Single side-chain changes in a nanobody against a lytic cellulose monooxygenase

The target was a C4-dehydrogenating lytic cellulose monooxygenase from Dikarya, a fungal enzyme that cleaves cellulose by oxidation. The site was a patch of surface loops toward the C-terminal end of its chain.

Target sequence: MHLSSVALGLGLAASVAQGHYVYPGLTSGSVRTPAWTHVRRTVDMYNMAPVQDVTTTAIRCNVDPAFSTKEILTVQAGTEVGFWMQSGISHTGPLFFYLAKVPAGQTAATWDGSGSVWFKIYEEKANTGGSVSWPNAGTSNPKVTLPKSLPNGDYLLRVEHIAMHGAYTLNGAQHYLACGQITVTGGGSGTPGPLVSFPGAYKPTDPGILYNMYASDKTYINPGPKIWLG

Starting nanobody, 116 residues: EVQLVESGGGLVQPGRSLTLSCAASGFLSDFAFVGWYRQAPGKQRELVAAIVLKNKIYADSVKGRFTISRDNAKNSIYLQMNSLRPEDTALYYCAATREGDSYDYWGQGTQVTVSS

Structure prediction before any mutation:
């Protein structure tokens, strides 16, 4: 099949990305947004690989520059928002959510998320009482409750799952991430922080990124900033 | 202001052994990551061995031949290199990073040449 360098690349990437997953849309209550309308389309469709180099701009939102995502979902502070997936999270590792508040003069649909603007609103504690595990195993709808004190306005919502099965080598962790576009209403006067940048928040050598899940000491330290609870 | 200084490099025959040492001028116990990198001519720098918290990590190419250790009382990191091969020829660097710190500390490197 003479087309098959590209098709074989996809087939090869699908083989390499067994357990590969993307987050095509947002959820809020009974709402499920259509694929890639409210979530920025990621480049893993082209190379089928997760982000592994945490020092590149791909770690922010992994955006496919060929596509423009135009829609913004209005959600209330204090309510759940999430992402839907066709297949679930199939690798072992932590799940995180971050927000970045869109500055004046831009919208969630136009802003690139640059700068020291990201804060963490969700992290998990590893279960280390046997083989290391995290609560997210098998979920197809990762979700988070927005802090009630979250200031109103436009935000980028970054979901990230870090697969740890290869994380015992430098750049071996696999970051499955995407950014959704939301407007928050009904919030408060909280002061989100600590603020970090992507890239910047992660180092390839962080204990939560360069991590041997098969070692006898399973101590896990979450990468990135301390969580903001509102 | 931690300084890292490597020593123990040199010219050795294939199959022989070397021990590299890395002396730190500060408190090594504060470091969540300590490691050895190498860079061969025309290649990118690669991680050879590391201690991340308590876990030892090795590149596949050196597993079973190289052993990393640290001695916090002496502020030193070691790389025992056994069964050396010509492809181990490289400039070897010691590196360290404190937990949560954005700054990496690097030594100037020590040359290892494996040649008959």
């Amino acid at each position: 099949m003479h087309l098959s360098s590209v098709a074989l690349g996809l087939g090869l990437a699908a083989s390499v990305a067994q357990g590969h997953y993307v987050y095509p849309g947002l959820t809020s209550g009974s709402v499920r947004t259509p694929a890639w309308t409210h979530v920025r389309r990621t480049v893993d469709m082209y190379n089928m690989a997760p982000v592994q180099d945490v020092t590149t701009t791909a770690i922010r939102c992994n955006v496919d520059p060929a596509f423009s995502t135009k829609e913004i979902l209005t959600v209330q502070a204090g309510t759940e928002v999430g992402f839907w997936m066709q297949s679930g999270i199939s690798h072992t590792g932590p799940l995180f959510f971050y927000l970045a508040k869109v500055p004046a003069g831009q919208t969630a649909a136009t802003w690139d998320g640059s700068g020291s603007v990201w804060f963490k609103i969700y992290e998990e504690k590893a279960n280390t009482g046997g083989s290391v595990s995290w609560p997210n195993a098998g979920t197809s709808n990762p979700k988070v409750t927005l802090p009630k004190s979250l200031p109103n306005g436009d935000y980028l919502l970054r979901v990230e799952h870090i697969a740890m099965h290869g994380a015992y080598t430098l750049n071996g962790a696999q970051h499955y991430l995407a950014c959704g576009q939301i407007t928050v209403t009904g919030g408060g006067s909280g002061t989100p922080g600590p603020l970090v940048s992507f890239p910047g928040a992660y180092k390839p050598t962080d204990p939560g990124i360069l991590y041997n899940m098969y070692a006898s000491d399973k101590t896990y330290i979450n990468p990135g900033p301390k969580i903001w609870l509102g | 202001e931690v300084q890292l200084v490597e020593s123990g490099g040199g010219l050795v025959q294939p199959g022989r052994s070397l021990t590299l040492s890395c002396a730190a001028s500060g408190f090594l116990s504060d470091f969540a990551f300590v490691g050895w990198y190498r860079q061969a001519p025309g290649k990118q720098r690669e991680l050879v061995a590391a201690i991340v918290l308590k876990n030892k990590i090795y590149a596949d190419s050196v597993k079973g031949r190289f052993t990393i250790s640290r001695d916090n009382a002496k502020n030193s990191i070691y790389l025992q290199m056994n069964s050396l091969r010509p492809e181990d020829t490289a400039l070897y660097y010691c590196a360290a990073t404190r937990e949560g710190d954005s700054y990496d500390y690097w030594g100037q490197g020590t040359q290892v040449t494996v040649s008959s």

All structures and binding outcomes described here were computed rather than measured. Each design made one change to the current lead, meaning the best design so far, and was compared with it. Residues are numbered sequentially along each chain, not by an antibody scheme.

The binder was first changed by Asn55→Phe, in CDR2, the second of its three recognition loops. What followed was an impairment of predicted binding. A small polar amide had become a large nonpolar ring. Neither this design nor the starting nanobody could be placed reliably on the target, so contacts could not explain the result.

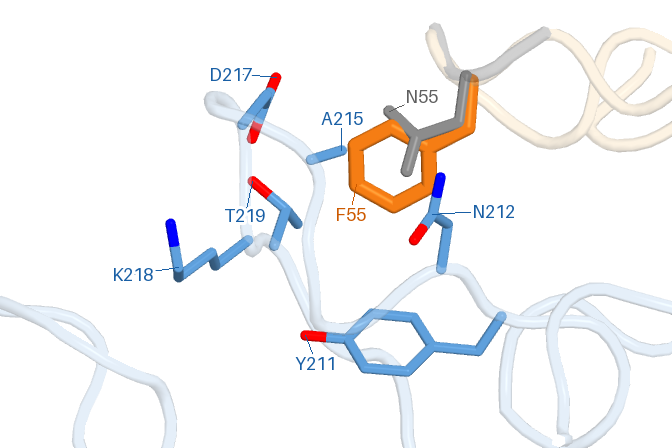
Asn55→Phe, with the old side chain in gray, the new one in orange, and target residues including Tyr211, Asn212 and Asp217 in blue. Only one of the repeated predictions is pictured each time, with dashes for its possible hydrogen bonds; only those that persist from model to model count as bonds in the text.

The computed binding call for Asn55→His was a loss. Histidine can form hydrogen bonds, as asparagine can, but it does so from a bulkier ring. Size may therefore have mattered, although the binder's position remained uncertain.

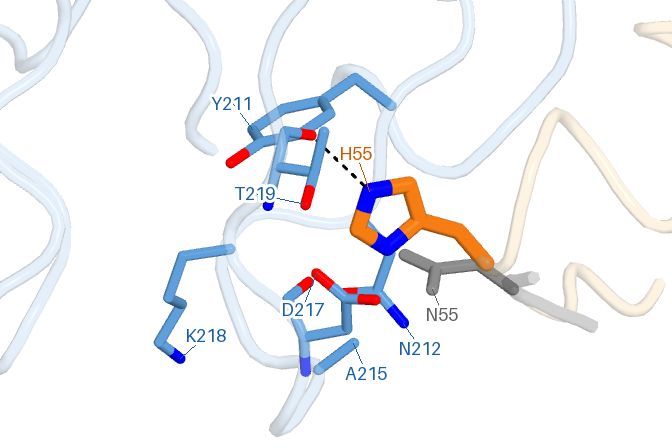
Asn55→His, with target residues including Tyr211, Asn212 and Asp217.

The Thr97→Arg design, changed in CDR3, was predicted to bind less tightly than the current lead. A short hydroxyl-bearing side chain gave way to a long, positively charged one. Either length or charge could have been unwelcome, and there was no dependable model of the complex to tell them apart.

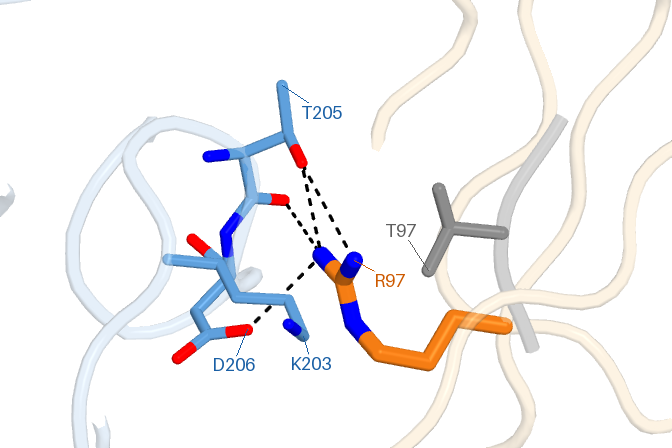
Thr97→Arg, with target residues Lys203, Thr205 and Asp206.

With Phe33→Pro, in CDR1, modelled affinity was compromised. Proline removed a broad aromatic surface and also restricted the backbone. Both are plausible costs, but the binder's orientation was unresolved before and after the change.

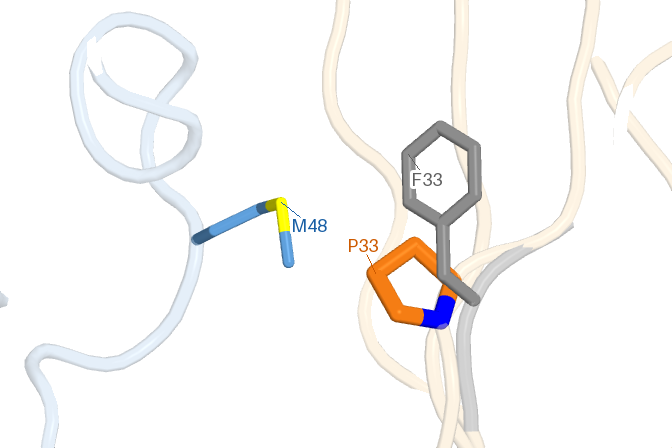
Phe33→Pro, with the old binder laid onto the new pose and target residue Met48 drawn.

As for Asn55→Glu, it was expected to bind the target worse. Glutamate lengthened this CDR2 side chain by one carbon and added a negative charge. No contacts could be trusted here either, but like phenylalanine and histidine, it was larger than the asparagine it replaced.

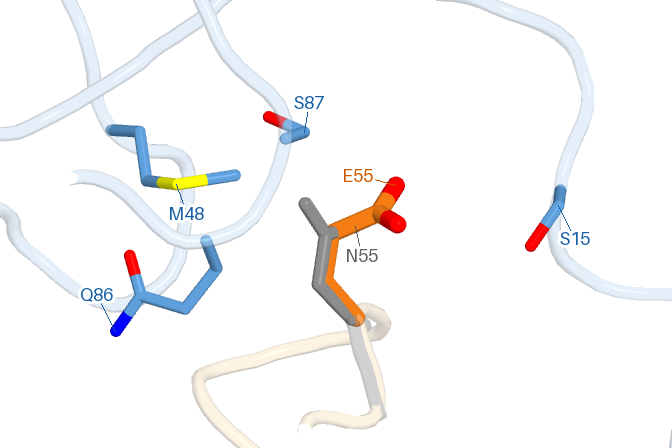
Asn55→Glu, with the old binder laid onto the new pose beside target residues Ser15, Met48, Gln86 and Ser87.

The binder was next changed by Leu53→Ala, in CDR2, and predicted binding was impaired. Trimming leucine to a methyl group removed most of its hydrophobic surface. The larger side chain was presumably useful, though neither model was firm enough to show where it lay on the target.

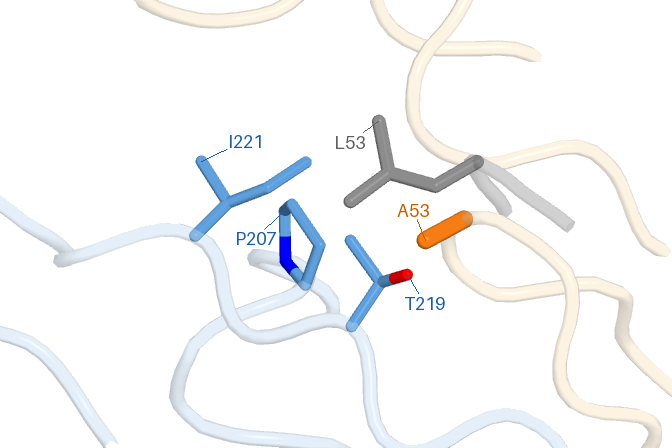
Leu53→Ala, with target residues Pro207, Thr219 and Ile221.

For Asp101→Asn, in CDR3, the binding prediction was a loss. The two side chains are nearly the same shape, but asparagine is neutral. That hinted at a role for the negative charge, although the binder still lacked a settled position and no charged partner could be assigned.

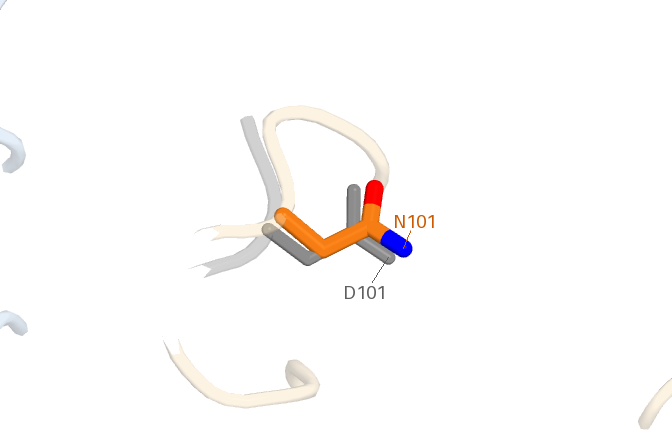
Asp101→Asn, with no target residue close enough to be drawn.

The Thr97→Asn design was predicted to bind more tightly than the current lead. With threonine at this CDR3 position, the binder had no well-defined placement. With asparagine it had one, in which Asn97 formed hydrogen bonds to the target's Lys203 and Thr205. An amide reaches slightly farther than threonine's hydroxyl and can both donate and accept hydrogen bonds, which probably suited this polar spot. The earlier arginine may have been too long, or repelled by the lysine. This design became the current lead, and Asn97 was carried forward.

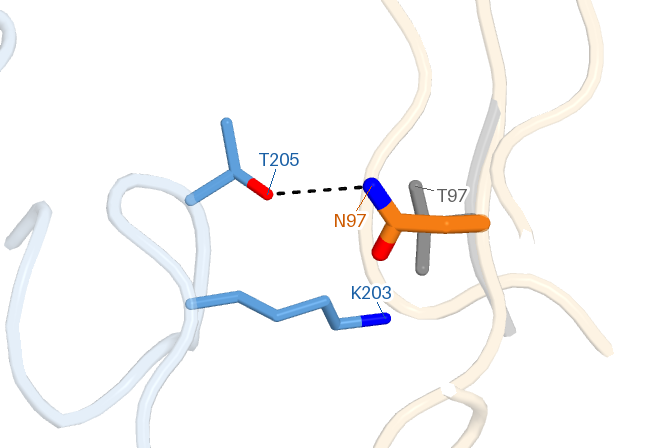
Thr97→Asn, with target residues Lys203 and Thr205.

With Asn55→Val, computed affinity was severely compromised. In the current lead, Asn55 only grazed the target's Tyr211, Ala215 and Asp217, yet with valine the binder could no longer be positioned reliably. Such light contacts did not account for so large a drop. Valine's lack of a polar group may have been costly next to a charged target residue, or within the CDR2 loop itself.

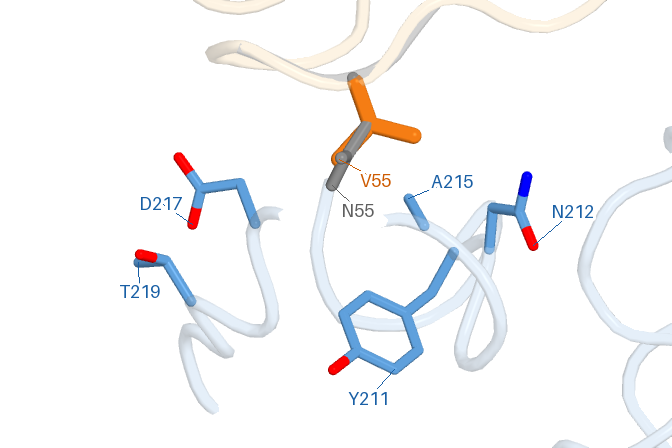
Asn55→Val, laid onto the earlier design's pose, with target residues including Tyr211, Ala215 and Asp217.

As for Ile57→Phe, in CDR2, it was expected to bind the target better. Isoleucine had rested against the target's Leu210 alone. Phenylalanine kept that contact and also reached Tyr168, Tyr211 and Asn212. A broad, flat ring fits well among leucine and tyrosine side chains, and it likely covered surface that isoleucine had left exposed. The current lead now carried Ile57→Phe/Thr97→Asn.

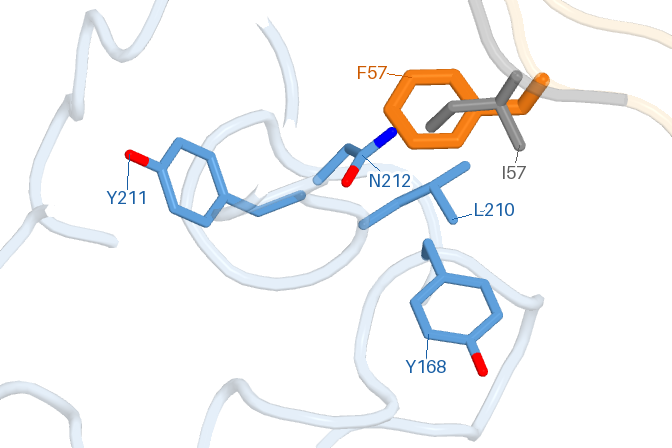
Ile57→Phe, with target residues Tyr168, Leu210, Tyr211 and Asn212.

The binder was then changed by Ser102→Tyr, in CDR3. What followed was a large impairment of predicted binding. Serine had just brushed the target's Lys203. Tyrosine, for all its size, made only glancing contact with Gly200 and Lys203, and the binder shifted on the target. The ring seemed to disturb the existing fit while offering little packing in return.

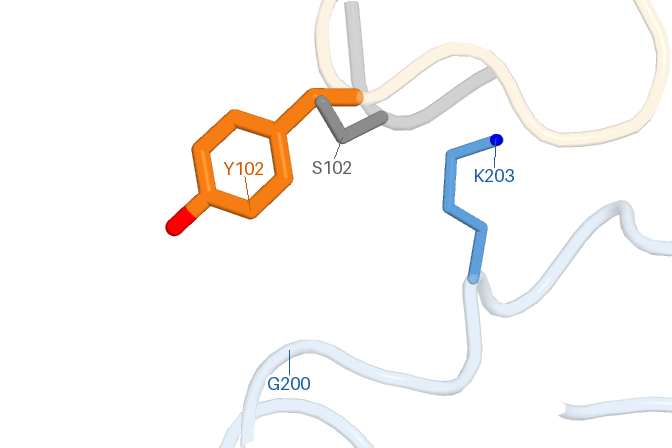
Ser102→Tyr, with target residues Gly200 and Lys203.

The computed binding call for Asn55→Thr was essentially no change. In the current lead, Asn55 now formed a hydrogen bond to the backbone of the target's Asp217. Threonine traded it for faint contacts with Asn212, Ala215 and Asp217, and the binder's Lys54 also lost its packing against Asp217. Neither interaction therefore appeared essential. Threonine is shaped much like valine but has a hydroxyl in place of one methyl, so their different outcomes suggested that polarity mattered here. The current lead kept Asn55.

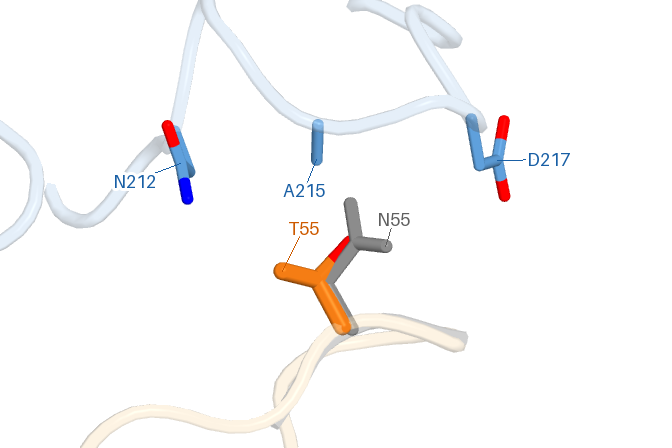
Asn55→Thr, with target residues Asn212, Ala215 and Asp217.

The Glu99→Ile design, changed in CDR3, was predicted to bind far more tightly than the current lead. Glutamate had lain against the target's Ile221, whereas isoleucine packed against both Ile221 and Pro207. These nonpolar side chains offer a carboxylate nothing to replace the water it sheds on approach. Isoleucine probably removed that penalty while adding hydrophobic contact. It joined Phe57 and Asn97 in the current lead.

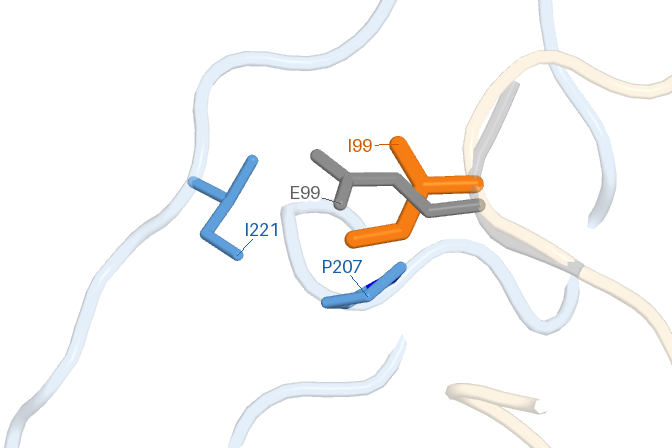
Glu99→Ile, with target residues Pro207 and Ile221.

With Val52→Tyr, in CDR2, modelled affinity was badly compromised. Valine had nestled against the target's Pro207 and Leu210, while the tyrosine design had no trustworthy placement. The likely reason was crowding. An aromatic ring had found room at binder position 57, but here a compact side chain may already have filled the available space.

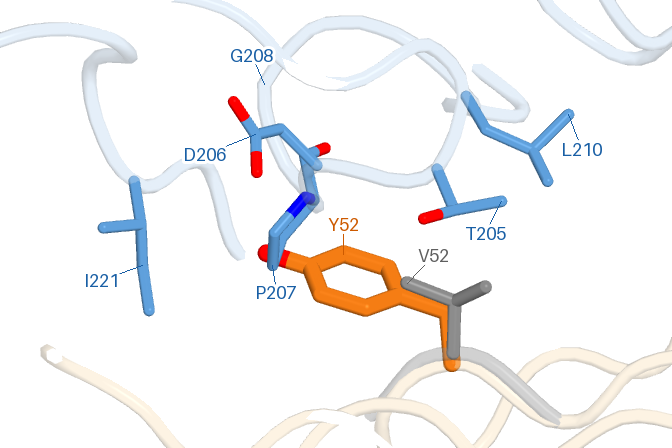
Val52→Tyr, laid onto the earlier design's pose, with target residues including Pro207, Leu210 and Ile221.

When Asn55→Thr was made again, now alongside Ile99, the design was expected to bind about the same as the current lead. The hydrogen bond to the backbone of the target's Asp217 again gave way to light contacts with Asn212, Ala215 and Asp217. This time the binder's Arg98 gained a backbone hydrogen bond to the target's Lys203, with no apparent net benefit. Threonine was thus tolerated in both backgrounds, but it was not carried forward.

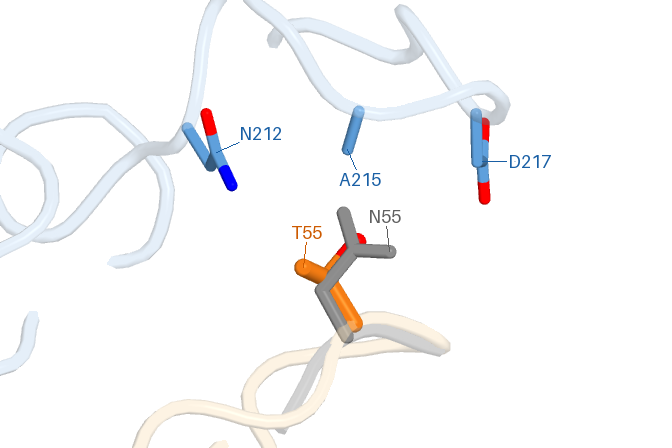
Asn55→Thr, with target residues Asn212, Ala215 and Asp217.

The binder was changed by Lys54→Pro, in CDR2, and predicted binding was sharply impaired. Lysine had leaned on the target's oppositely charged Asp217, and with proline the arrangement of the complex became uncertain. The first Asn55→Thr design had lost that same contact at no evident cost, so its removal was unlikely to be the whole explanation. More plausibly, proline's rigid ring and missing backbone NH distorted the loop.

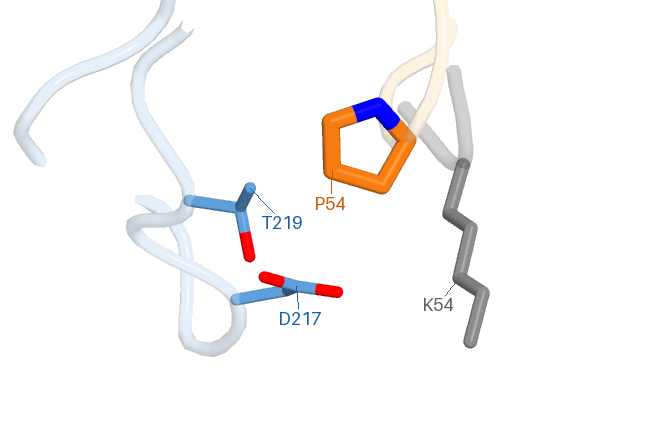
Lys54→Pro, with target residues Asp217 and Thr219.

The best design overall carried Ile57→Phe/Thr97→Asn/Glu99→Ile. It was predicted to bind far better than the starting nanobody, and its interface was modelled with confidence.

Final sequence: EVQLVESGGGLVQPGRSLTLSCAASGFLSDFAFVGWYRQAPGKQRELVAAIVLKNKFYADSVKGRFTISRDNAKNSIYLQMNSLRPEDTALYYCAANRIGDSYDYWGQGTQVTVSS

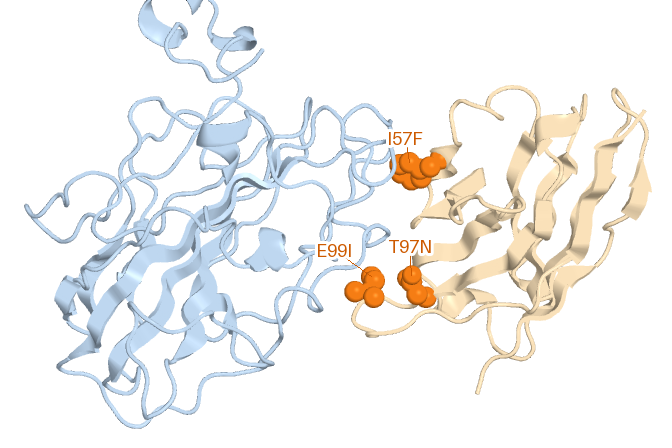
The whole final complex, with the target in pale blue, the binder in pale orange, and the side chains that differ from the start as orange spheres.

Against this target, the predictions favored hydrophobic packing flanked by polar contacts. The binder did best with an aromatic ring at position 57 against the target's Tyr168, Leu210, Tyr211 and Asn212, a branched hydrophobic side chain at 99 against Pro207 and Ile221, and a short neutral amide at 97 beside Lys203 and Thr205. The binder's Val52 and Leu53 shared the nonpolar surface around the target's Pro207, while its Phe33 met Thr205 and its framework Leu47, which was never varied, met Leu170. Its Lys54 and Asn55 engaged the target's Asp217, and its Asp101 made a backbone hydrogen bond to Lys203.

Binder position 55 was best kept small, polar and uncharged, as asparagine or threonine. The predictions argued against bulky rings at 52 and 102, proline at 33 and 54, arginine at 97 and glutamate at 99, and against trimming Leu53 or neutralizing Asp101.